# Shaping a minibinder against RimM

The target is ribosome maturation factor RimM from Caldimicrobium thiodismutans.

Target sequence: MTETDLIPLFKVLSTHGLKGDLRVALLTLNQDLLSHIQKLYLKNKEEVPLVIKSIQKGPGFNIFLLSLEEIDFERAKGLLNKILYLKPSDLPELKEEEFYYYQLEGLKIVDRKDKFWGEVSGVMPLGEYDLLLIKTPEGKEFYLPLVDEYVEEVNIKEKIILVKEIEDLVKSQR

Starting binder sequence: MERKEVEPKTFTLPAEGKLIVVISPIEEVDEDIIIRFARVIIYRDGEIISDEIYESINGSANVVRKR

In silico complex, binder last:
Amino acid sequence: MTETDLIPLFKVLSTHGLKGDLRVALLTLNQDLLSHIQKLYLKNKEEVPLVIKSIQKGPGFNIFLLSLEEIDFERAKGLLNKILYLKPSDLPELKEEEFYYYQLEGLKIVDRKDKFWGEVSGVMPLGEYDLLLIKTPEGKEFYLPLVDEYVEEVNIKEKIILVKEIEDLVKSQR
Amino acid sequence: MERKEVEPKTFTLPAEGKLIVVISPIEEVDEDIIIRFARVIIYRDGEIISDEIYESINGSANVVRKR
Repeated sequence: MTETDLIPLFKVLSTHGLKGDLRVALLTLNQDLLSHIQKLYLKNKEEVPLVIKSIQKGPGFNIFLLSLEEIDFERAKGLLNKILYLKPSDLPELKEEEFYYYQLEGLKIVDRKDKFWGEVSGVMPLGEYDLLLIKTPEGKEFYLPLVDEYVEEVNIKEKIILVKEIEDLVKSQR
Repeated sequence: MERKEVEPKTFTLPAEGKLIVVISPIEEVDEDIIIRFARVIIYRDGEIISDEIYESINGSANVVRKR
């Protein structure tokens, strides 16, 4: 099986207590997701889920107390400094024109003249809209606002983002 | 662990009359994830309407909507 879409959710910072609980940092602003998930994975053990028993908010921004089934203190120590992941199949369905960040990374930026502008290398959230960070074939970068003015279509299945009229936008960012 | 500074960028969003300035973008690589930080200032009519620091983690379960 090709490794494709493991989605980072928690960084394990320390053990919490002596019963195998963990103090974790949440790797997303999408906190509502936490009420919809049941399973986490280690990158090298994707076929063996870690089943969530409970998640409680901890002290500090983005800090949570995570309890996992069948994980005692010794096993919890083995998770220190590891990333705990989700699989795409465990994520809720999104509405039209909504996308997870992981779905956007690696998508190719093309226009109607079949010009290849680069690939999505990241997203910067600005609240009202988001900026896509695009890495050009030459290794340079520019920001692309994810708005109708510049983006005609995001096609996850074909792995492309169809853009229009971005030449001036790109030139202004040199 | 590893830190990379990215050049500042300035561009406009003409339909809304906004000038966007991305200052001090920094990438940090921690294990298999890339964490980005940037200060973003947005101007309209010469006035600052937003000046905030943003963080983003590659490959995350954050949601974006095309506007």

All structures and binding effects here are model predictions rather than measurements, so experiments might show something different.

## The second and last strands

The binder's Phe11, in its second strand, rests against the target's Leu131, Tyr143, Leu169 and Gln173. Does Phe11Leu leave binding unchanged? Yes, predicted binding is about the same, and the starting design remains the running best. The leucine gives up Leu131, keeps the other partners and adds the target's Pro145. In this design, a smaller hydrophobic side chain seems to serve as well as the ring.

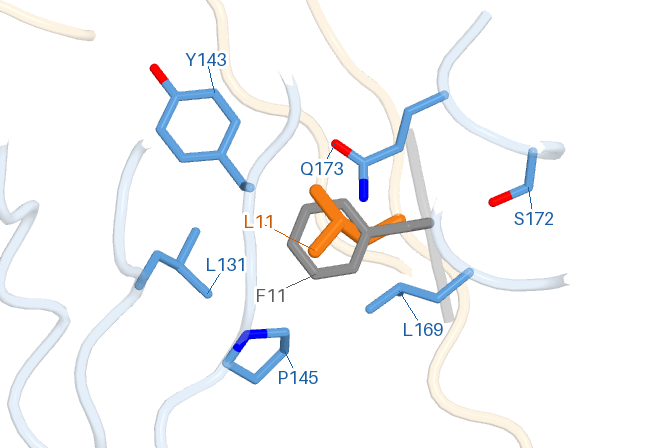
Phe11Leu near the target's Leu131, Tyr143, Pro145 and Leu169, with the old side chain in gray, the new one in orange and target residues in blue. Here and below, any dashes link polar atoms that lie close in one sampled model; only those that persist from model to model count as bonds in the text.

In the binder's last strand, Val63 touches the target's Leu94, Glu98 and Tyr100. Is binding impaired by Val63Lys? No, it is predicted to be roughly preserved, and with no gain the valine stays. The lysine still meets Leu94 and Tyr100, and trades Glu98 for the target's Asn30. Its flexible hydrocarbon stem can probably stand in for valine.

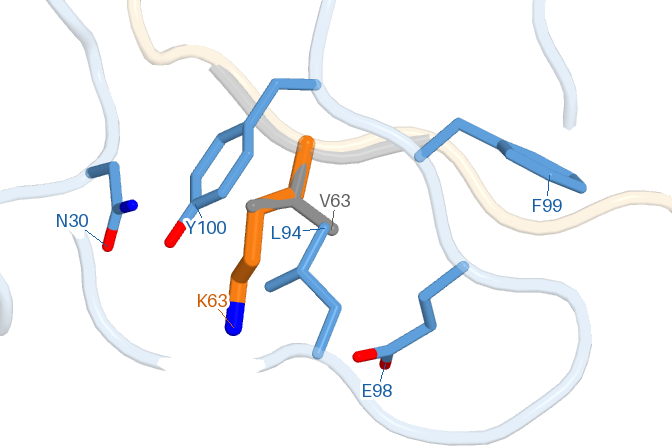
Val63Lys beside the target's Asn30, Leu94, Glu98 and Tyr100.

## The loops at positions 31 and 61

The binder's Glu31 sits in a loop, against the target's Ile83. In what direction, if any, would Glu31Leu move binding? Far downward, by the prediction, so the mutation is dropped. The variant cannot be placed on the target with confidence, which leaves no contacts to explain the loss. A hydrophobic neighbor is evidently too little reason to make a polar loop residue hydrophobic.

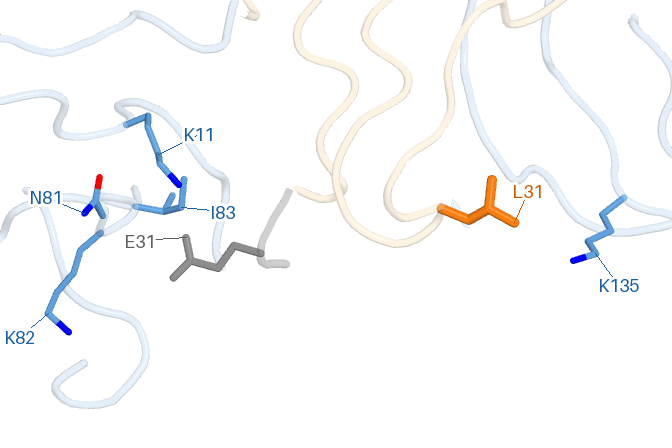
Glu31Leu laid onto the earlier design's pose, near the target's Lys11, Asn81, Lys82 and Ile83.

Ala61, in the loop before the binder's last strand, hydrogen-bonds through its backbone to the target's Asn30. Will the target be bound less tightly after Ala61Pro? No, it is predicted to be bound more tightly, and this becomes the running best. Proline keeps that bond and nestles among the target's Ile7, Thr28, Leu33 and Tyr100, although the binder's Ser60 loses a backbone bond to the target's Tyr102. The ring likely fills a mostly hydrophobic hollow, and it may also stiffen the loop.

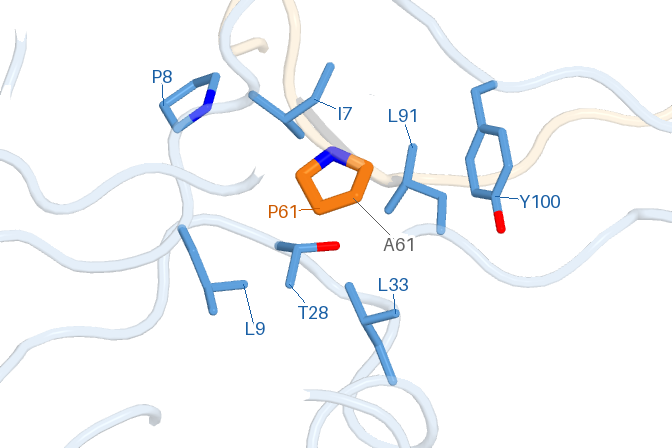
Ala61Pro among the target's Ile7, Thr28, Leu33 and Tyr100.

## The second strand and the C-terminal stretch

Back in the second strand, the binder's Leu13 lies against the target's Tyr129 and Pro145. Does Leu13Phe leave binding unchanged? No, computed binding goes up, and Phe13 joins Pro61 in the running best. The ring leaves Tyr129 and contacts the target's Leu131, Tyr143, Pro145, Leu169 and Gln173, much the same patch that the binder's Phe11 occupied at the start. A broad aromatic face probably covers this largely nonpolar surface well.

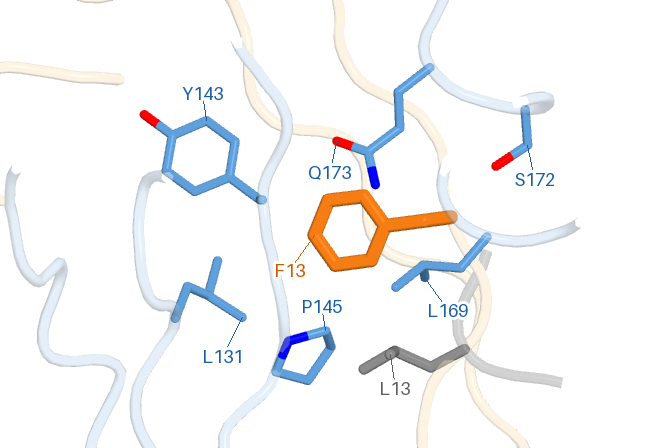
Leu13Phe, with the old binder laid onto the new pose, near the target's Leu131, Tyr143, Pro145 and Leu169.

The backbone of the binder's Thr12 hydrogen-bonds to the target's Ser172, while the binder's Ser60 bonds to the backbone of the target's Leu27. Is binding impaired by Thr12Ile + Ser60Asp? Yes, it is predicted to be impaired, and neither mutation is kept. Ile12 retains the backbone bond. Asp60 leaves Leu27 for the target's Thr28, Tyr101 and Tyr102, and the binder's Asp30 and Glu31 lose hold of the target's Ile83. This step alone cannot tell us which mutation is responsible.

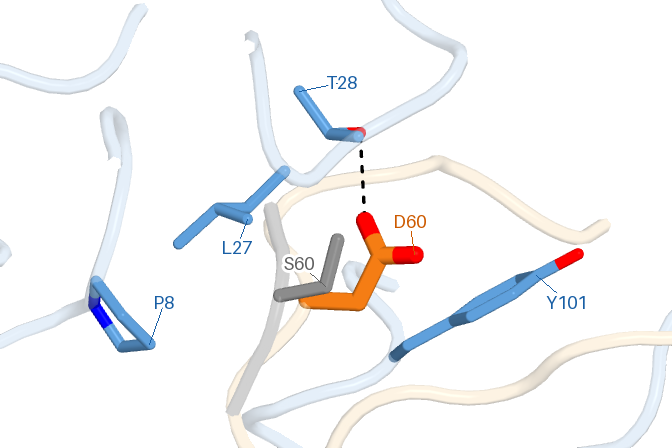
Ser60Asp, from Thr12Ile + Ser60Asp, beside the target's Leu27, Thr28 and Tyr101.

The binder's Asn62 forms hydrogen bonds with the target's Thr28, Leu29 and Tyr101. Near the binder's end, Lys66 pairs its backbone with the target's Glu97, touches Leu146 and Val151, and forms a salt bridge with Asp148. Which way, if at all, would Asn62Ala + Lys66Arg move binding? Steeply downward in the model, so the running best stands. Ala62 holds on only to Tyr101, and the binder shifts on the target. Arg66 adds a salt bridge to Glu97 and a bond to the backbone of the target's Glu152. The lost hydrogen bonds are a plausible cause, but the pair does not separate the two effects.

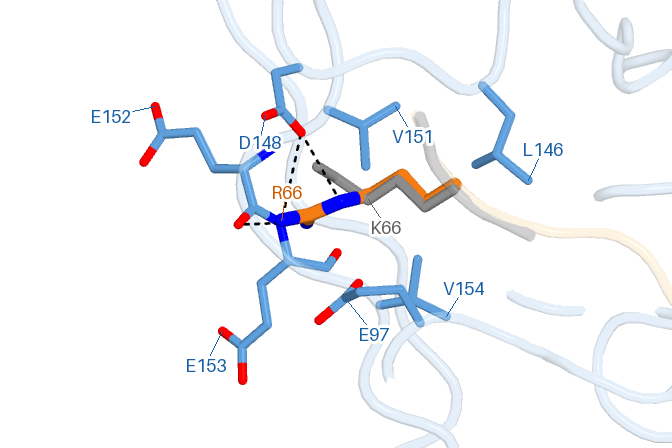
Lys66Arg, from Asn62Ala + Lys66Arg, near the target's Glu97, Asp148, Val151 and Glu152.

Now take Asn62Ala alone, replacing the side chain that bonds to the target's Thr28, Leu29 and Tyr101. Will the target be bound less tightly? Yes, the prediction is far less tightly, and Asn62 stays. Again only the contacts with Tyr101 survive at this position, and again the pose shifts. This mutation is enough to produce a large loss, probably because the asparagine's amide fastens the loop to the target in a way that a methyl group cannot.

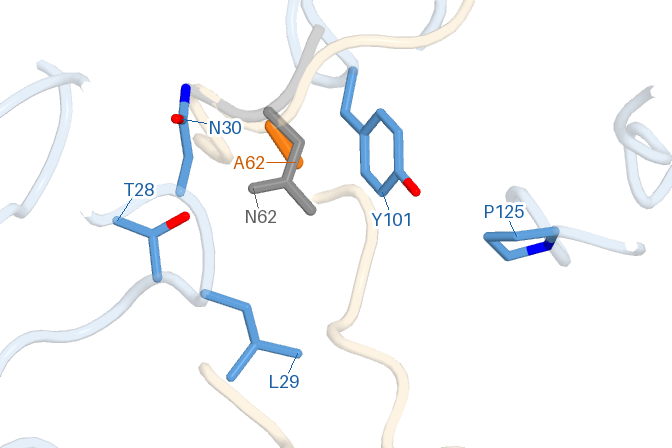
Asn62Ala beside the target's Thr28, Leu29, Asn30 and Tyr101.

Ser60Asp by itself removes the binder hydroxyl that bonds to the backbone of the target's Leu27. Does it leave binding unchanged? No, predicted binding falls a long way, and the serine is retained. Aspartate hydrogen-bonds to the target's Thr28, leans on Tyr101 and pairs its backbone with Tyr102, but distant contacts with the target's Ile83, Phe142 and Ser172 are lost. Tucking a charge into this spot may cost more than the new bonds repay.

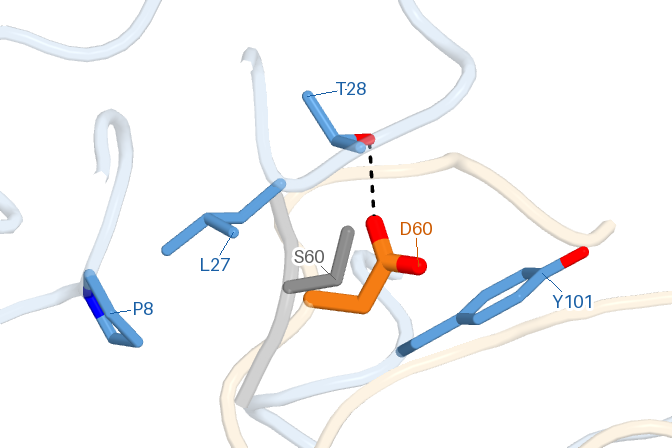
Ser60Asp near the target's Pro8, Leu27, Thr28 and Tyr101.

Next comes Lys66Arg alone, where the binder's lysine meets the target's Glu97, Leu146, Asp148 and Val151. Is binding impaired? No, the model has it about the same, and the running best is unchanged. Arginine forms salt bridges with Glu97 and Asp148 and bonds to the target's backbone at Val151 and Glu152, but it no longer lies snugly against Leu146 and Val151. The polar gains and nonpolar losses may roughly cancel.

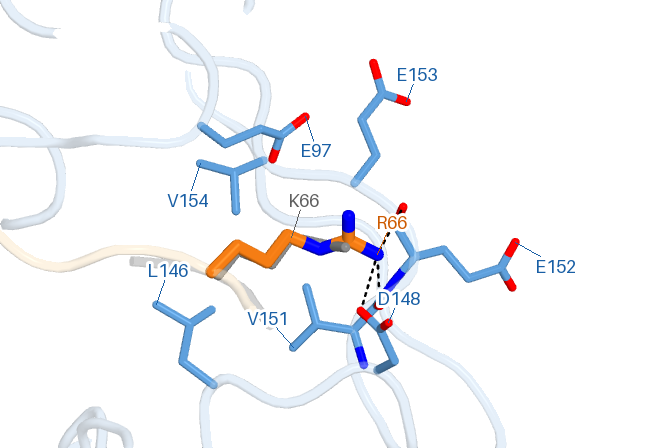
Lys66Arg among the target's Glu97, Leu146, Asp148, Val151 and Glu152.

Return to the binder's Thr12, whose backbone bonds to the target's Ser172. In what direction, if any, would Thr12Ile alone move binding? Downward, as computed, so threonine stays. Isoleucine only grazes the target's Ser172 and Gln173, and the binder's Pro14 and Glu16 lose their backbone bonds to the target's Tyr150 and Glu149. The strand may sit less well. Notice that Thr12Ile + Ser60Asp fares less badly than Ser60Asp alone, so these predicted penalties do not simply add.

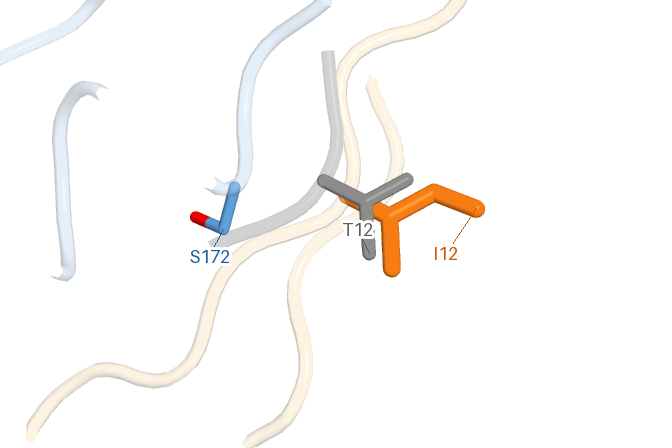
Thr12Ile beside the target's Ser172.

The binder's Phe13 occupies the patch formed by the target's Leu131, Tyr143, Pro145, Leu169 and Gln173. Will the target be bound less tightly after Phe13Arg? Yes, much less tightly according to the model, and Phe13 is kept. Arginine lies instead by the target's Tyr129 and Val147 and forms a salt bridge with Glu149, while the binder's Phe11 loses the target's Glu141, Phe142 and Tyr143. Of leucine, phenylalanine and arginine, only phenylalanine spans the patch, and a salt bridge seems a poor substitute.

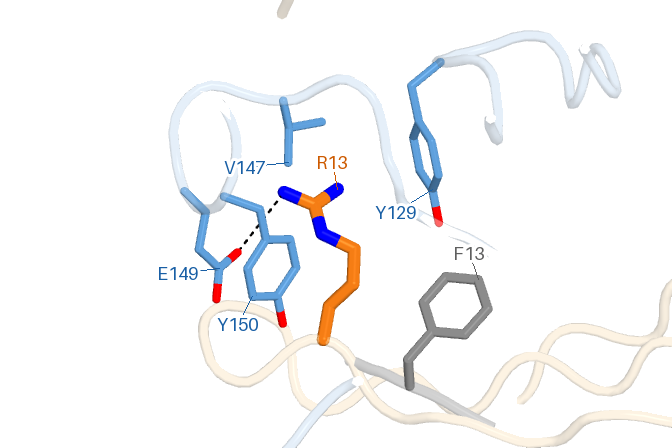
Phe13Arg, with the old binder laid onto the new pose, near the target's Tyr129, Val147, Glu149 and Tyr150.

The binder's Val63 still touches the target's Leu94, Glu98 and Tyr100. Does Val63Phe leave binding unchanged? No, predicted binding drops sharply, and the mutation is discarded. No reliable pose emerges, so any explanation is tentative. Since lysine was tolerated here in the starting design, the trouble may be the width and rigidity of the ring more than its length.

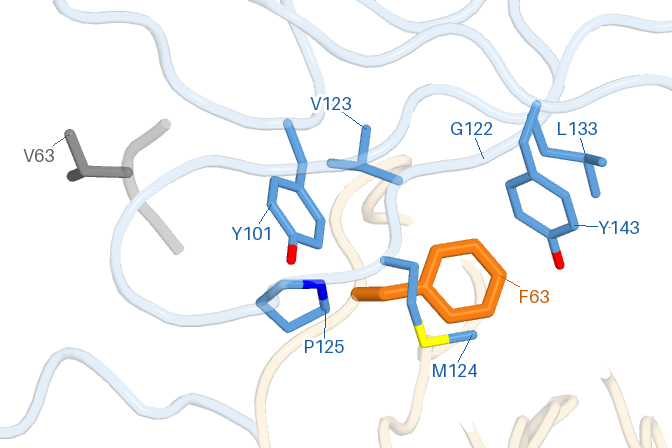
Val63Phe laid onto the earlier design's pose, with the target's Tyr101, Val123, Met124 and Pro125.

## The middle strands and the C-terminal loops

Ile33, in the binder's fifth strand, contacts the target's Pro8, Ile83 and Tyr85, and the binder's Lys66 still meets the target's Glu97, Leu146, Asp148 and Val151. Is binding impaired by Ile33Val + Lys66Arg? Not at all; it is predicted to be enhanced, and both mutations enter the running best. Val33 keeps the same partners, while Arg66 bonds to the target's backbone at Glu97 and Glu152 and lies against Val154. The binder's Asp32 also settles against the target's Lys43, and its Ala38 against the target's Met124.

Lys66Arg alone changed little, so the smaller valine may let the binder seat more closely. Without a step testing Ile33Val alone, we cannot say whether it needs the arginine.

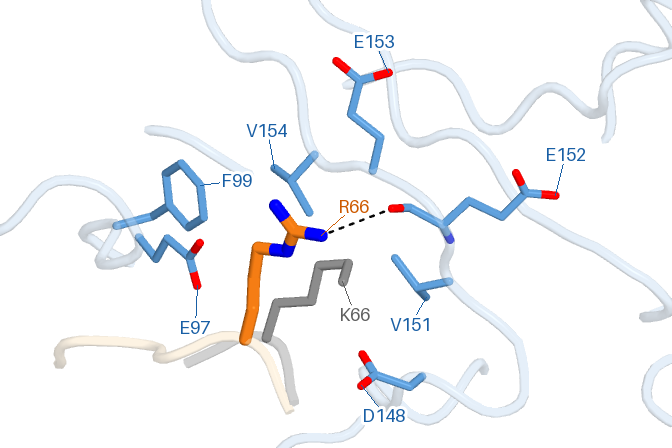
Lys66Arg, from Ile33Val + Lys66Arg, near the target's Glu97, Asp148, Glu152 and Val154.

In the third strand, the binder's Lys18 forms a salt bridge with the target's Glu128. Which way, if at all, would Lys18Glu move binding? The prediction moves downward, and lysine stays. The glutamate merely brushes the target's Tyr129. Reversing the charge removes the salt bridge and puts an acid near another acid, which probably accounts for the loss.

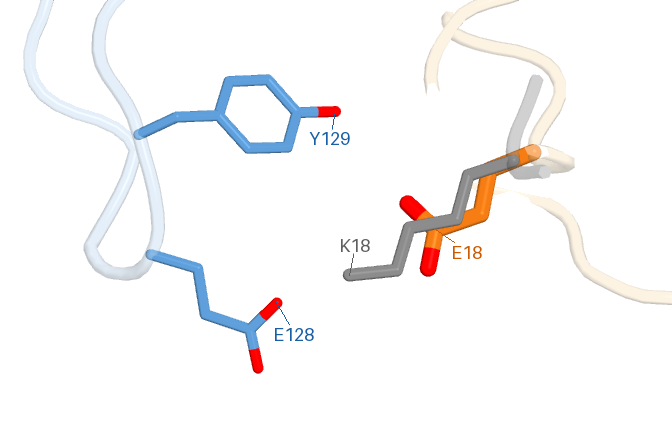
Lys18Glu beside the target's Glu128 and Tyr129.

In the running best, Ser60 bonds to the target's Leu27, and Asn62 to the target's Thr28, Leu29 and Tyr101. Will the target be bound less tightly after Ser60Asp + Asn62Ala? Yes, modelled binding is far weaker, and the pair is rejected. Asp60 takes over hydrogen bonds to Thr28 and the Leu29 backbone, while Ala62 keeps only Tyr101. Elsewhere, the binder's Asp30 and Glu31 lose contacts around the target's Ile83. Reaching the same partners from another position, with a charged group, apparently cannot replace the asparagine.

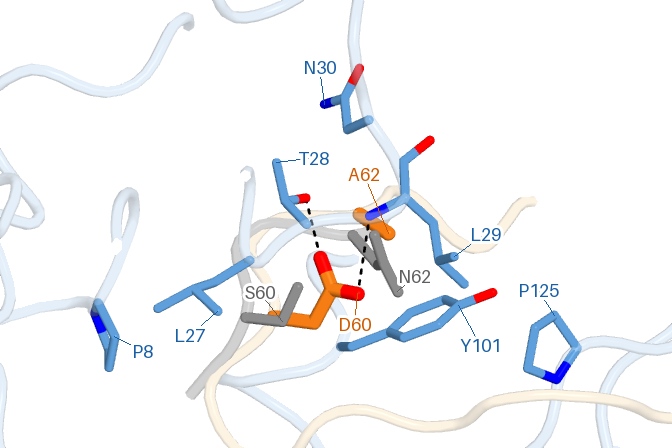
Ser60Asp + Asn62Ala among the target's Leu27, Thr28, Leu29, Asn30 and Tyr101.

Glu55, in the binder's sixth strand, has only a glancing contact with the target's Pro125. Does Glu55Tyr leave binding unchanged? No, computed binding goes down, and the glutamate remains. Tyrosine just skims the target's Phe61, Asn62, Met124 and Pro125, and the binder's Asp32 no longer rests against the target's Lys43. These contacts do not clearly explain the loss.

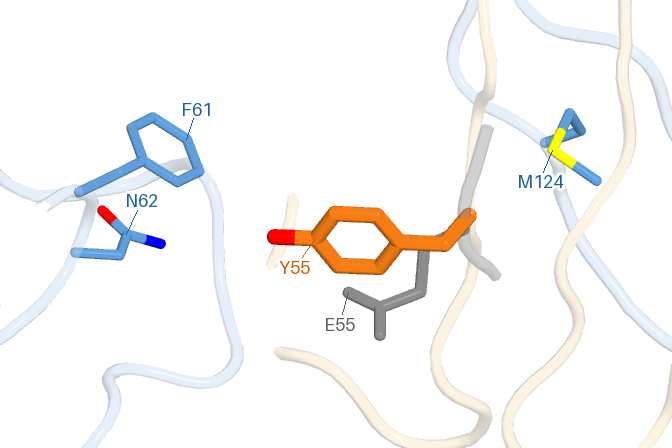
Glu55Tyr near the target's Phe61, Asn62 and Met124.

## The whole interface

The best design overall carries Leu13Phe + Ile33Val + Ala61Pro + Lys66Arg. It is predicted to bind far better than the starting design, and its interface is modelled with confidence.

Final binder sequence: MERKEVEPKTFTFPAEGKLIVVISPIEEVDEDVIIRFARVIIYRDGEIISDEIYESINGSPNVVRRR

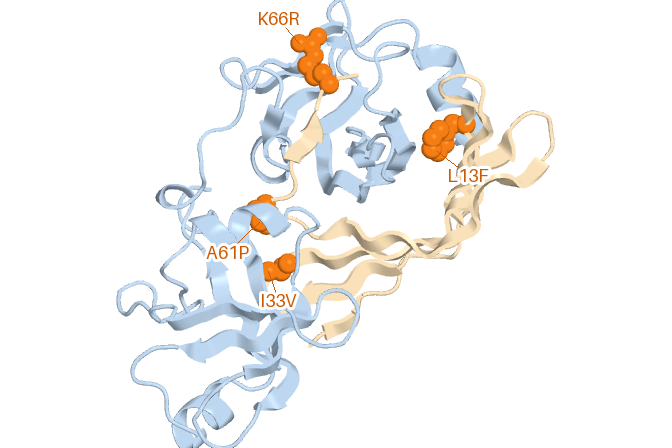
The final complex, with the target in pale blue, the binder in pale orange and the side chains that differ from the start as orange spheres.

So what does RimM want from a binder? The predictions favor nonpolar rings in two places: phenylalanine at binder position 13, on the patch around the target's Leu131, Tyr143 and Leu169, and proline at 61, beside the target's Ile7, Leu33 and Tyr100. On either side of that proline they favor neutral hydrogen-bonding residues, Ser60 and Asn62, which grip the target from Leu27 to Leu29. Binder position 63 accepts valine or lysine, and position 18 does better with a positive charge facing the target's Glu128. Valine at 33 is favored in combination with arginine at 66.

The predictions argue against arginine at binder position 13, aspartate at 60, alanine at 62, a bulky ring at 63 and an acid at 18. They also favor keeping the binder's polar Thr12, Glu31 and Glu55 over the more hydrophobic replacements tried there.